Fitting a helical minibinder to a DjlA domain

How can a small protein cover a greasy patch while also accommodating the charged side chains and exposed backbone around it? That is the problem posed by this site on the co-chaperone DjlA N-terminal domain-containing protein from a Myxococcales bacterium. The binder is an 84-residue minibinder with three helices. All structures, and all gains, losses and ties in binding, are computed rather than measured.

Target sequence: MHDLYEGIELSKGQTEWICRGLLDLAAVDGIHENEYALIGEFYASSGGDPGDLSSLEGKFDLKAAAAALSAGGEAAVEAFLISCYLLIYADGNHSDPERKRIGEYADAFGISAEGLSKLHLKARLYLLEMLAAGLRNKDAVREVAGAELGLSADEIAGSMTKED

Starting binder: MSRLARRLRRRAYRRVRRFLAENDLTAKEILQFVVNIFIILLALIFLARNREEGAGEEEEEEEEEEAEEELEERLEEVEEEFEQ

Predicted complex (target, then binder):
């Protein structure tokens, strides 16, 4: 498995808090059916019933979430923030309100702006690897990565040269 | 690296390549499609890893088959959303 979540173990309670948070983020611009389904997959990974996912809506108390996700270290917090960025790209709606909300999560969790930027870059570089695996046309990969992931030409070249 | 994770990734990538070759998607749609597939893949790999650590060989095979079937079902659902 790719290193994005390597070495991270989440308790059932932490997974539930992550799902509450992802629902909170999706609600910023209105929850789409596809987003709901994706969050349901994460909920199911903890043994949750995806049919009960709606019961988690509106229950993301940021202070309580920070305490629960920070238990035992920063790994669960980082998993949550990375998942937030993946969700944004999944719906194709990279809105300023969504990015602002993620910043609010990071502030509440004690993650610096620099730390958050590194997590965002990590998510984008991982998606570039997935695109390269799914598309054979390197020019198309570069175009998508530049246009949709906001990666610089240097970041794209550096990553793709290693994977060549 | 988990044997199941490699099998799921390989199957997902093959299907992604086929679907993208058969459909004329915009750059935005390609990213959305790939990210959707990746999230499903992560969830299924996490589910299988967290539930079946320490399981017997026979039970492990049954759960791997269930994970692969769920992947196929979810891939079909995603593909239907992006069909031209």
């Amino acid at each position: 498995m790719h290193d994005l979540y390597e070495g991270i173990e989440l308790s059932k309670g932490q997974t539930e808090w992550i799902c509450r948070g992802l629902l909170d983020l999706a609600a910023v611009d209105g929850i789409h059916e596809n987003e709901y389904a994706l969050i349901g997959e994460f909920y199911a990974s903890s043994g949750g019933d995806p049919g009960d996912l709606s019961s988690l809506e509106g229950k993301f108390d940021l202070k309580a979430a920070a305490a629960a996700l920070s238990a035992g270290g920063e790994a669960a917090v980082e998993a949550f923030l990375i998942s937030c960025y993946l969700l944004i790209y999944a719906d194709g709606n990279h809105s300023d309100p969504e990015r602002k909300r993620i910043g609010e999560y990071a502030d509440a969790f004690g993650i610096s702006a620099e730390g958050l930027s590194k997590l965002h870059l990590k998510a984008r570089l991982y998606l570039l690897e997935m695109l390269a695996a799914g598309l054979r046309n390197k020019d198309a990969v570069r175009e998508v990565a530049g246009a949709e992931l906001g990666l610089s030409a240097d970041e794209i070249a550096g990553s793709m040269t290693k994977e060549d | 690296m988990s044997r199941l994770a490699r099998r799921l990734r390989r199957r997902a990538y093959r299907r992604v390549r086929r679907f993208l070759a058969e459909n004329d998607l915009t750059a935005k749609e390609i990213l959305q499609f790939v990210v959707n597939i990746f999230i499903i893949l992560l969830a299924l790999i996490f589910l299988a890893r967290n539930r079946e650590e320490g399981a017997g060989e026979e039970e492990e095979e049954e759960e791997e088959e269930e994970a692969e079937e769920e992947l196929e079902e979810r891939l079909e659902e995603v593909e239907e959303e992006f069909e031209q």

The binder's second helix forms most of the starting interface, lying against target residues such as Leu86, Leu127 and Met130. Its first helix touches the target around Ala133, and its third passes the target's Glu41. Each variant carries substitutions in the binder and is compared with the current lead, which at first is the starting design.

Problem. What is the predicted binding consequence of E70R?

Solution. Improvement. Glu70, in the binder's third helix, holds a negative charge close to the target's Glu41. Arginine turns that repulsion into a salt bridge, the likeliest source of the gain, although a few contacts elsewhere also shift. This variant becomes the current lead.

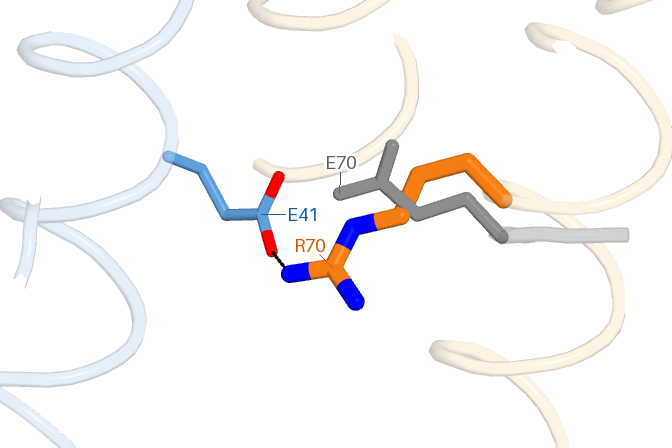
E70R beside the target's Glu41, with the old side chain in gray, the new one in orange and target residues in blue. The close-ups each come from a single predicted structure, whose polar contacts are dashed; only those that persist from model to model count as bonds in the text.

Problem. After N36L/F46V, is the binder predicted to attach better than before?

Solution. No, it attaches far less well, and the variant is dropped. In the lead's second helix, Asn36 hydrogen-bonds to the target's Asn34, while Phe46 rests against the target's Leu10 and Ser45. Leucine cannot form that bond, and valine is shorter than phenylalanine and less suited to a helix. The variant has no reliable modelled placement, and either substitution could be responsible.

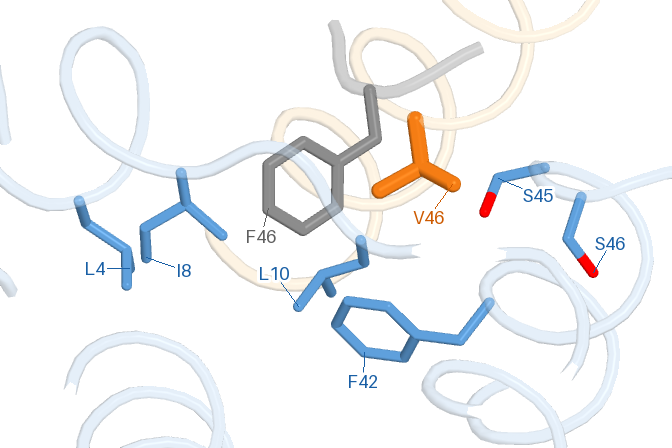
F46V, with the variant laid onto the earlier design's pose, near the target's Leu10, Phe42 and Ser45.

Problem. How does Q32N/F38R affect the computed thermodynamic favourability of binding?

Solution. It goes down sharply, so the lead stands. Both positions lie in the second helix. Gln32 hydrogen-bonds to the backbone of the target's Ala90 and Asp91, and Phe38 nestles among the target's Met1, Leu86, Tyr126, Leu127 and Met130. Asparagine may fall short of that backbone, and arginine would bring charge into greasy surroundings. With both changed and no dependable structure, the blame cannot be divided.

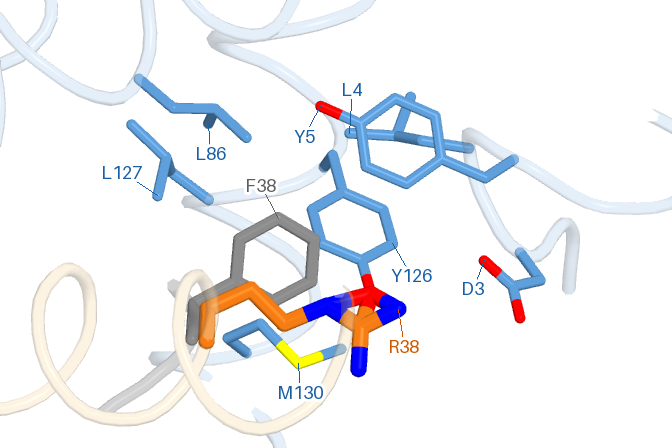
F38R among the target's Leu86, Tyr126, Leu127 and Met130.

Problem. What verdict describes the expected effect of L42K on binding?

Solution. Decline. The binder's Leu42, midway along the second helix, lies against the target's Leu4 and Tyr5. The variant's position on the target is uncertain, but a lysine here would probably give up water around its charge with little in return. Leucine stays.

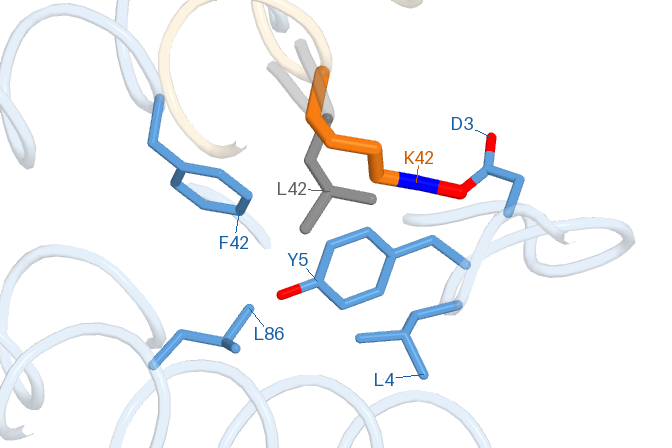
L42K near the target's Leu4, Tyr5 and Phe42.

Problem. Does F38M/L47I make the modelled binder hold the target better?

Solution. No, it holds less well, and neither substitution is kept. Met38 still reaches the target's Leu127 and Met130 but loses the ring's contacts with Met1, Leu86 and Tyr126. Further along the helix, Ile47 touches the target's Ser45 just as leucine does, and the binder's Arg49 leaves the target's Glu6. The thinner packing at position 38 is a plausible cause, though it is not tested alone.

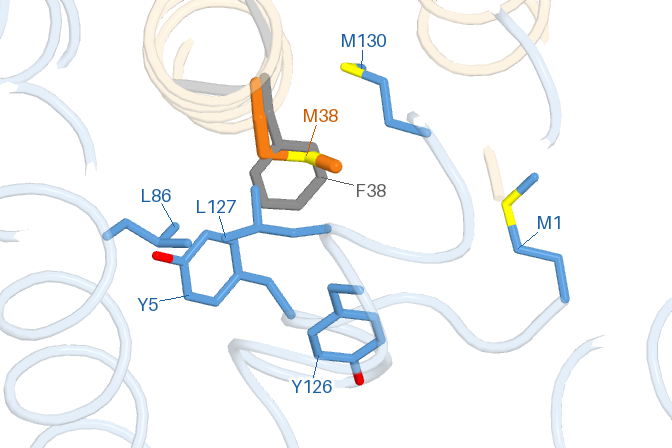
F38M with the target's Met1, Leu86, Tyr126, Leu127 and Met130.

Problem. What happens to the predicted favourability of binding with F46L?

Solution. It goes up, making this the current lead. The binder's Phe46 touches the target's Leu10 and Ser45, whereas Leu46 settles against the target's Phe42. The binder's Arg9 also gains a salt bridge with the target's Asp3, while its Arg49 loses touch with Glu6. Leucine remains hydrophobic, favors a helix and may fit this space more easily than a rigid ring.

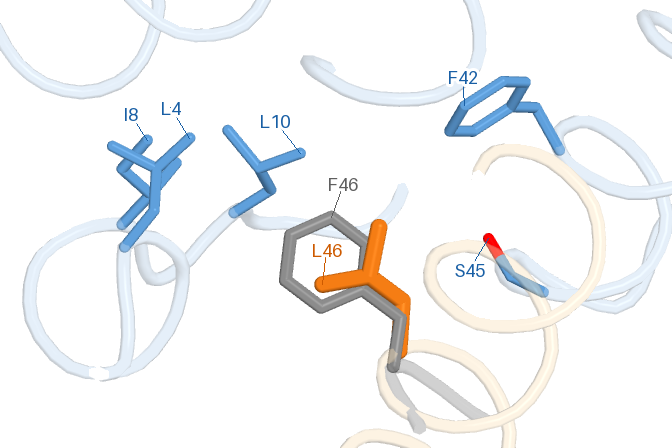
F46L near the target's Leu10, Phe42 and Ser45.

Problem. Sum up the computed binding consequence of N50H.

Solution. Decline, and a large one. Asn50, late in the binder's second helix, hydrogen-bonds to the backbone of the target's Ser45. Histidine finds no lasting contact to replace that bond. In addition, the binder's Glu53 ends up near the target's like-charged Glu9, and its Gln32 loses the bond to the target's Ala90 backbone. These uncompensated changes may together explain the fall. The lead keeps asparagine.

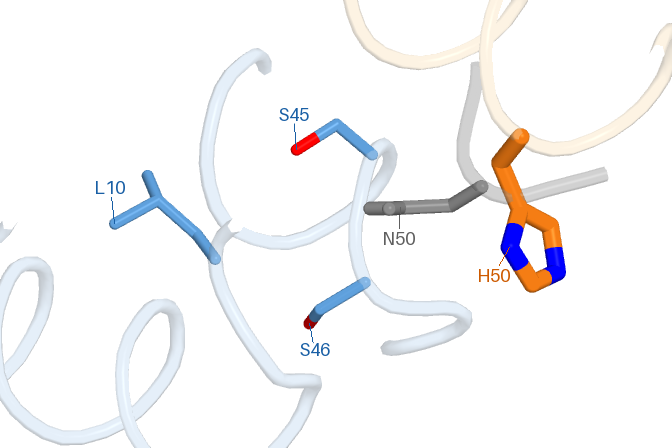
N50H beside the target's Leu10, Ser45 and Ser46.

Problem. Is the binder expected to attach better after R17K/R49F?

Solution. No, about as before. In the first helix, Lys17 keeps arginine's contact with the target's Gly134 but not its hydrogen bond to the Ala133 backbone. In the second, Phe49 trades a bond to the target's Tyr5 backbone for contact with Glu9. The binder's Leu46 also parts from the target's Phe42. Either these interactions matter little or the changes offset one another. Both arginines remain.

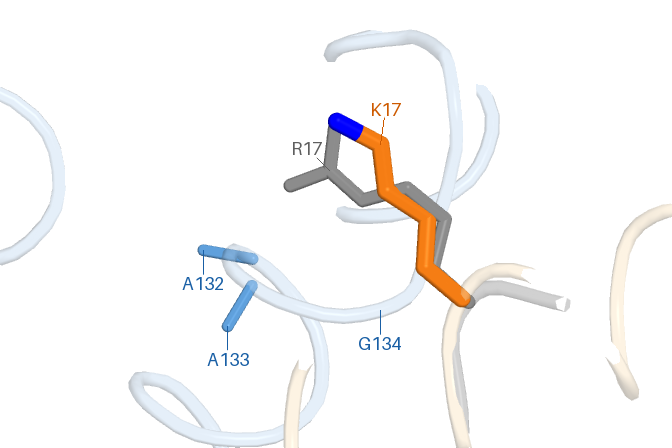
R17K next to the target's Ala132, Ala133 and Gly134.

Problem. How is the modelled favourability of binding affected by L47G/R74K?

Solution. It goes up, and both substitutions enter the current lead. Gly47 only grazes the target's Ser45, which leucine lies against. In the third helix, Lys74 preserves arginine's packing and salt bridge with the target's Glu41. The binder's Arg9 and Leu46 lose their contacts with the target's Asp3 and Phe42, respectively. The contacts do not explain this gain, and neither substitution can be credited alone.

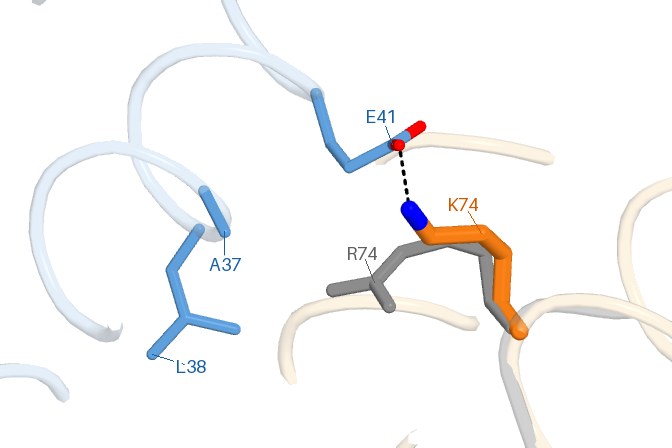
R74K with the target's Ala37, Leu38 and Glu41.

Problem. What effect is E53R predicted to have on binding?

Solution. None. Glu53, toward the end of the binder's second helix, has no persistent partner on the target, and arginine merely brushes the target's Glu9 and Leu10. Reversing a charge probably achieves little here because no salt bridge forms. The lead is unchanged.

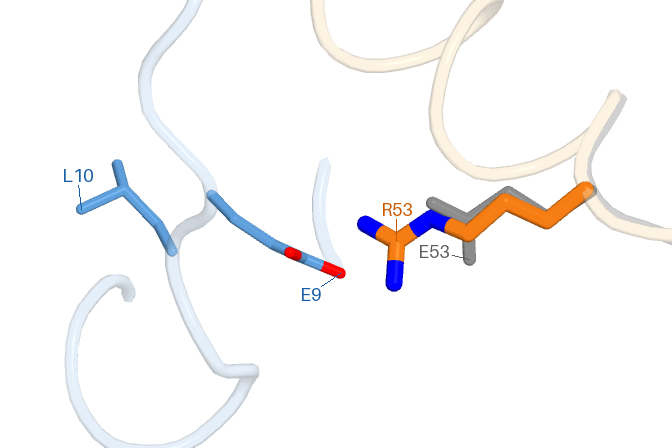
E53R near the target's Glu9 and Leu10.

Problem. With N36Q, does the binder attach better in the prediction?

Solution. No, about as before. The binder's Asn36 hydrogen-bonds to the target's Asn34 and to the backbone of Ala90. The longer glutamine loses these bonds but stays against the target's Leu38. The bonds therefore seem dispensable, perhaps because water can satisfy the same groups. Asparagine is retained.

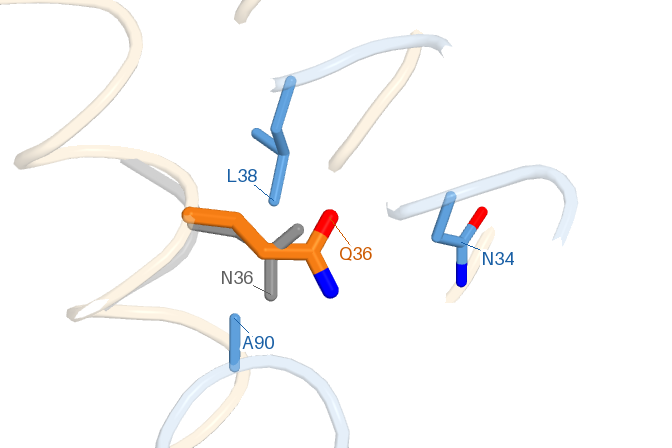
N36Q with the target's Asn34, Leu38 and Ala90.

Problem. What does N50Y do to the computed favourability of binding?

Solution. It is essentially unaffected, and the variant is set aside. Tyrosine gives up asparagine's bond to the target's Ser45 backbone. Unlike histidine, it finds replacements on the target, hydrogen-bonding to Thr15 and the backbone of Leu10 and Ser11, and spreading across Lys12, Ser45 and Ser46. These may only repay the lost bond and the cost of burying polar groups.

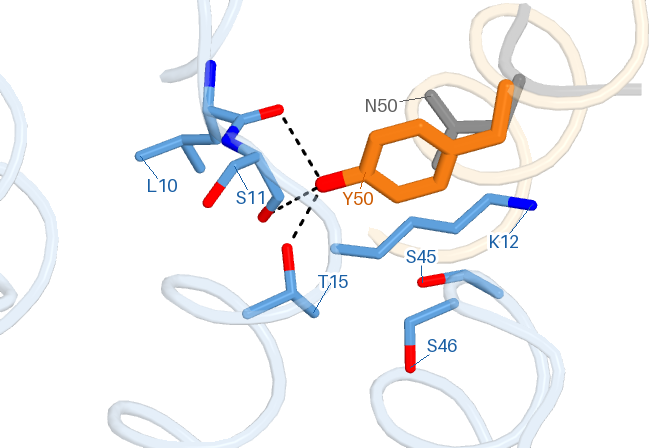
N50Y among the target's Leu10, Ser11, Lys12, Thr15, Ser45 and Ser46.

Problem. Give a verdict on the expected binding consequence of V35A/N50Y.

Solution. Improvement. Tyr50 makes the same contacts as before. Ala35, in the heart of the interface, keeps valine's contacts with the target's Tyr89, Ala90 and Leu127 but no longer reaches Leu86. The binder's Tyr13 gains a hydrogen bond to the target's Glu129, and its Leu46 meets the target's Leu10. Since N50Y alone is neutral, V35A appears to make the difference, though it may need the tyrosine. A smaller, helix-favoring residue could let the helix seat more comfortably. Both join the current lead.

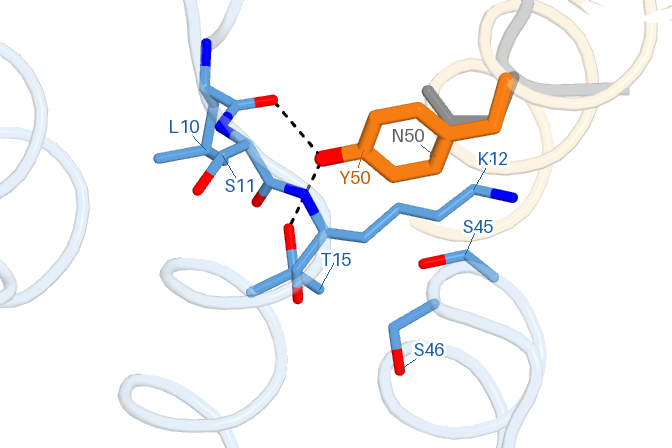
N50Y, in the variant that also carries V35A, with the target's Leu10, Ser11, Thr15 and Ser45.

Problem. Is attachment predicted to be better after A27P?

Solution. No, it is about the same, and alanine stays. Ala27, at the start of the binder's second helix, rests on the target's Val144 and Glu148. Proline makes only glancing contact with these and Glu143. A helix's first turn often accepts proline, which may be why it is tolerated.

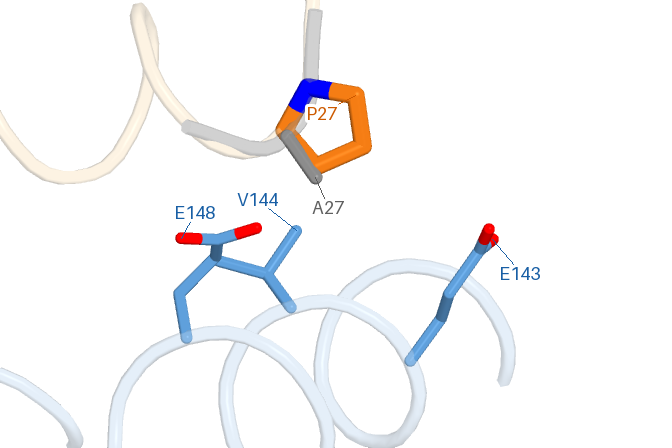
A27P beside the target's Glu143, Val144 and Glu148.

Problem. How does the predicted favourability of binding respond to Y13F?

Solution. It stays about level, so tyrosine remains. Removing the hydroxyl from this first-helix residue costs the hydrogen bond and packing with the target's Glu129. The ring still covers the target's Met130 and Ala133 and now touches Met1, suggesting that the hydroxyl is optional while the ring's packing holds.

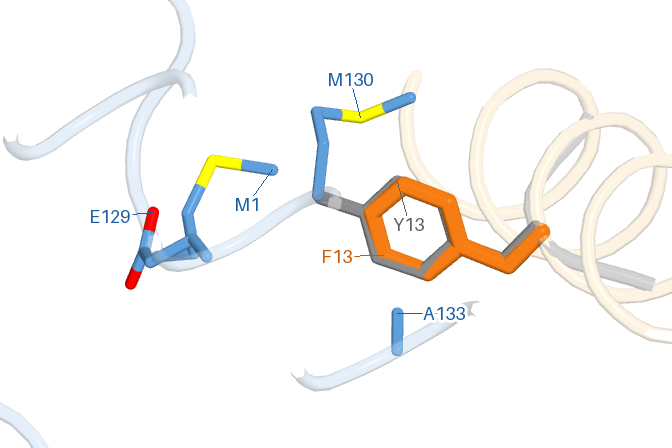
Y13F with the target's Met1, Glu129, Met130 and Ala133.

Problem. Which verdict describes the modelled effect of Q32V on binding?

Solution. Decline. The binder's Gln32 hydrogen-bonds to the backbone of the target's Asp91 and lies against Gly92. Valine, short and nonpolar, scarcely reaches the target's Tyr89, Ala90 and Gly92. The binder's Asn36 also loses its bond to the target's Asn34, while its Ser2 gains one to Glu6. Because N36Q sheds that Asn34 bond harmlessly, the loss of glutamine's reach and polarity is the likelier cause. The variant is dropped.

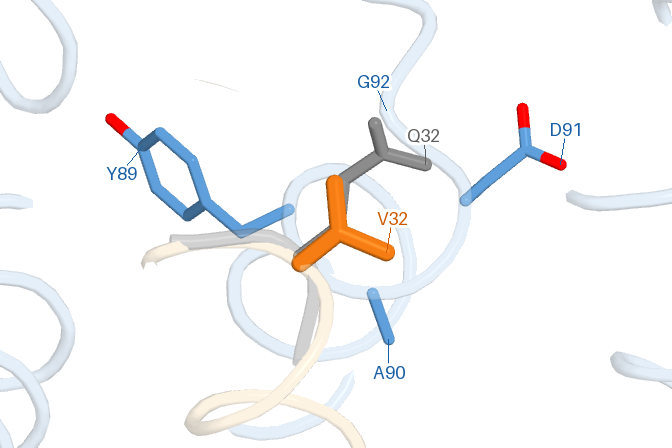
Q32V next to the target's Tyr89, Ala90, Asp91 and Gly92.

The best design overall carries V35A/F46L/L47G/N50Y/E70R/R74K. It is predicted to bind far better than the starting design, and its interface is modelled with confidence.

Final binder: MSRLARRLRRRAYRRVRRFLAENDLTAKEILQFVANIFIILLALILGARYREEGAGEEEEEEEEEEAEERLEEKLEEVEEEFEQ

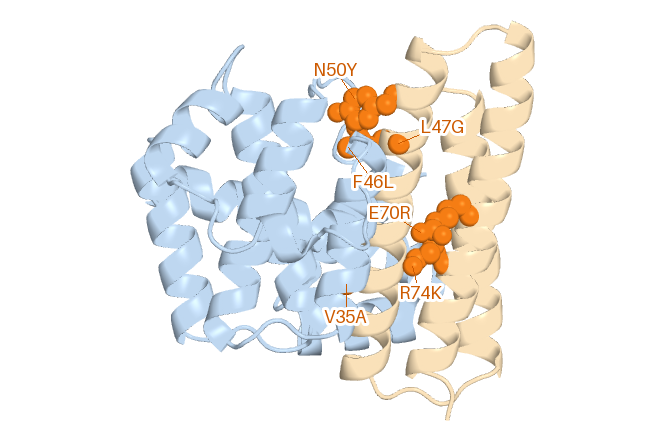
The whole final complex, with the target in pale blue, the binder in pale orange and the side chains that differ from the start as orange spheres.

What does this target want? The predictions favor a hydrophobic face on the binder's second helix: Phe38 against the target's Leu86, Tyr126, Leu127 and Met130, Leu42 against its Leu4 and Tyr5, and leucine over phenylalanine at position 46. The binder's Leu31, Val34 and Ile39 extend this face, though they are never varied. A small Ala35 is favored in company with Tyr50.

Around that face, the predictions favor a long polar side chain at binder position 32 to reach the target's Asp91 backbone, and positive charges at 70 and 74 facing its Glu41. Binder positions 13, 27, 36 and 53 tolerate the substitutions tried singly. They argue against a negative charge at 70, lysine at 42, valine at 32 and histidine at 50. Replacing Phe38 also looks risky, although that evidence comes only from paired substitutions.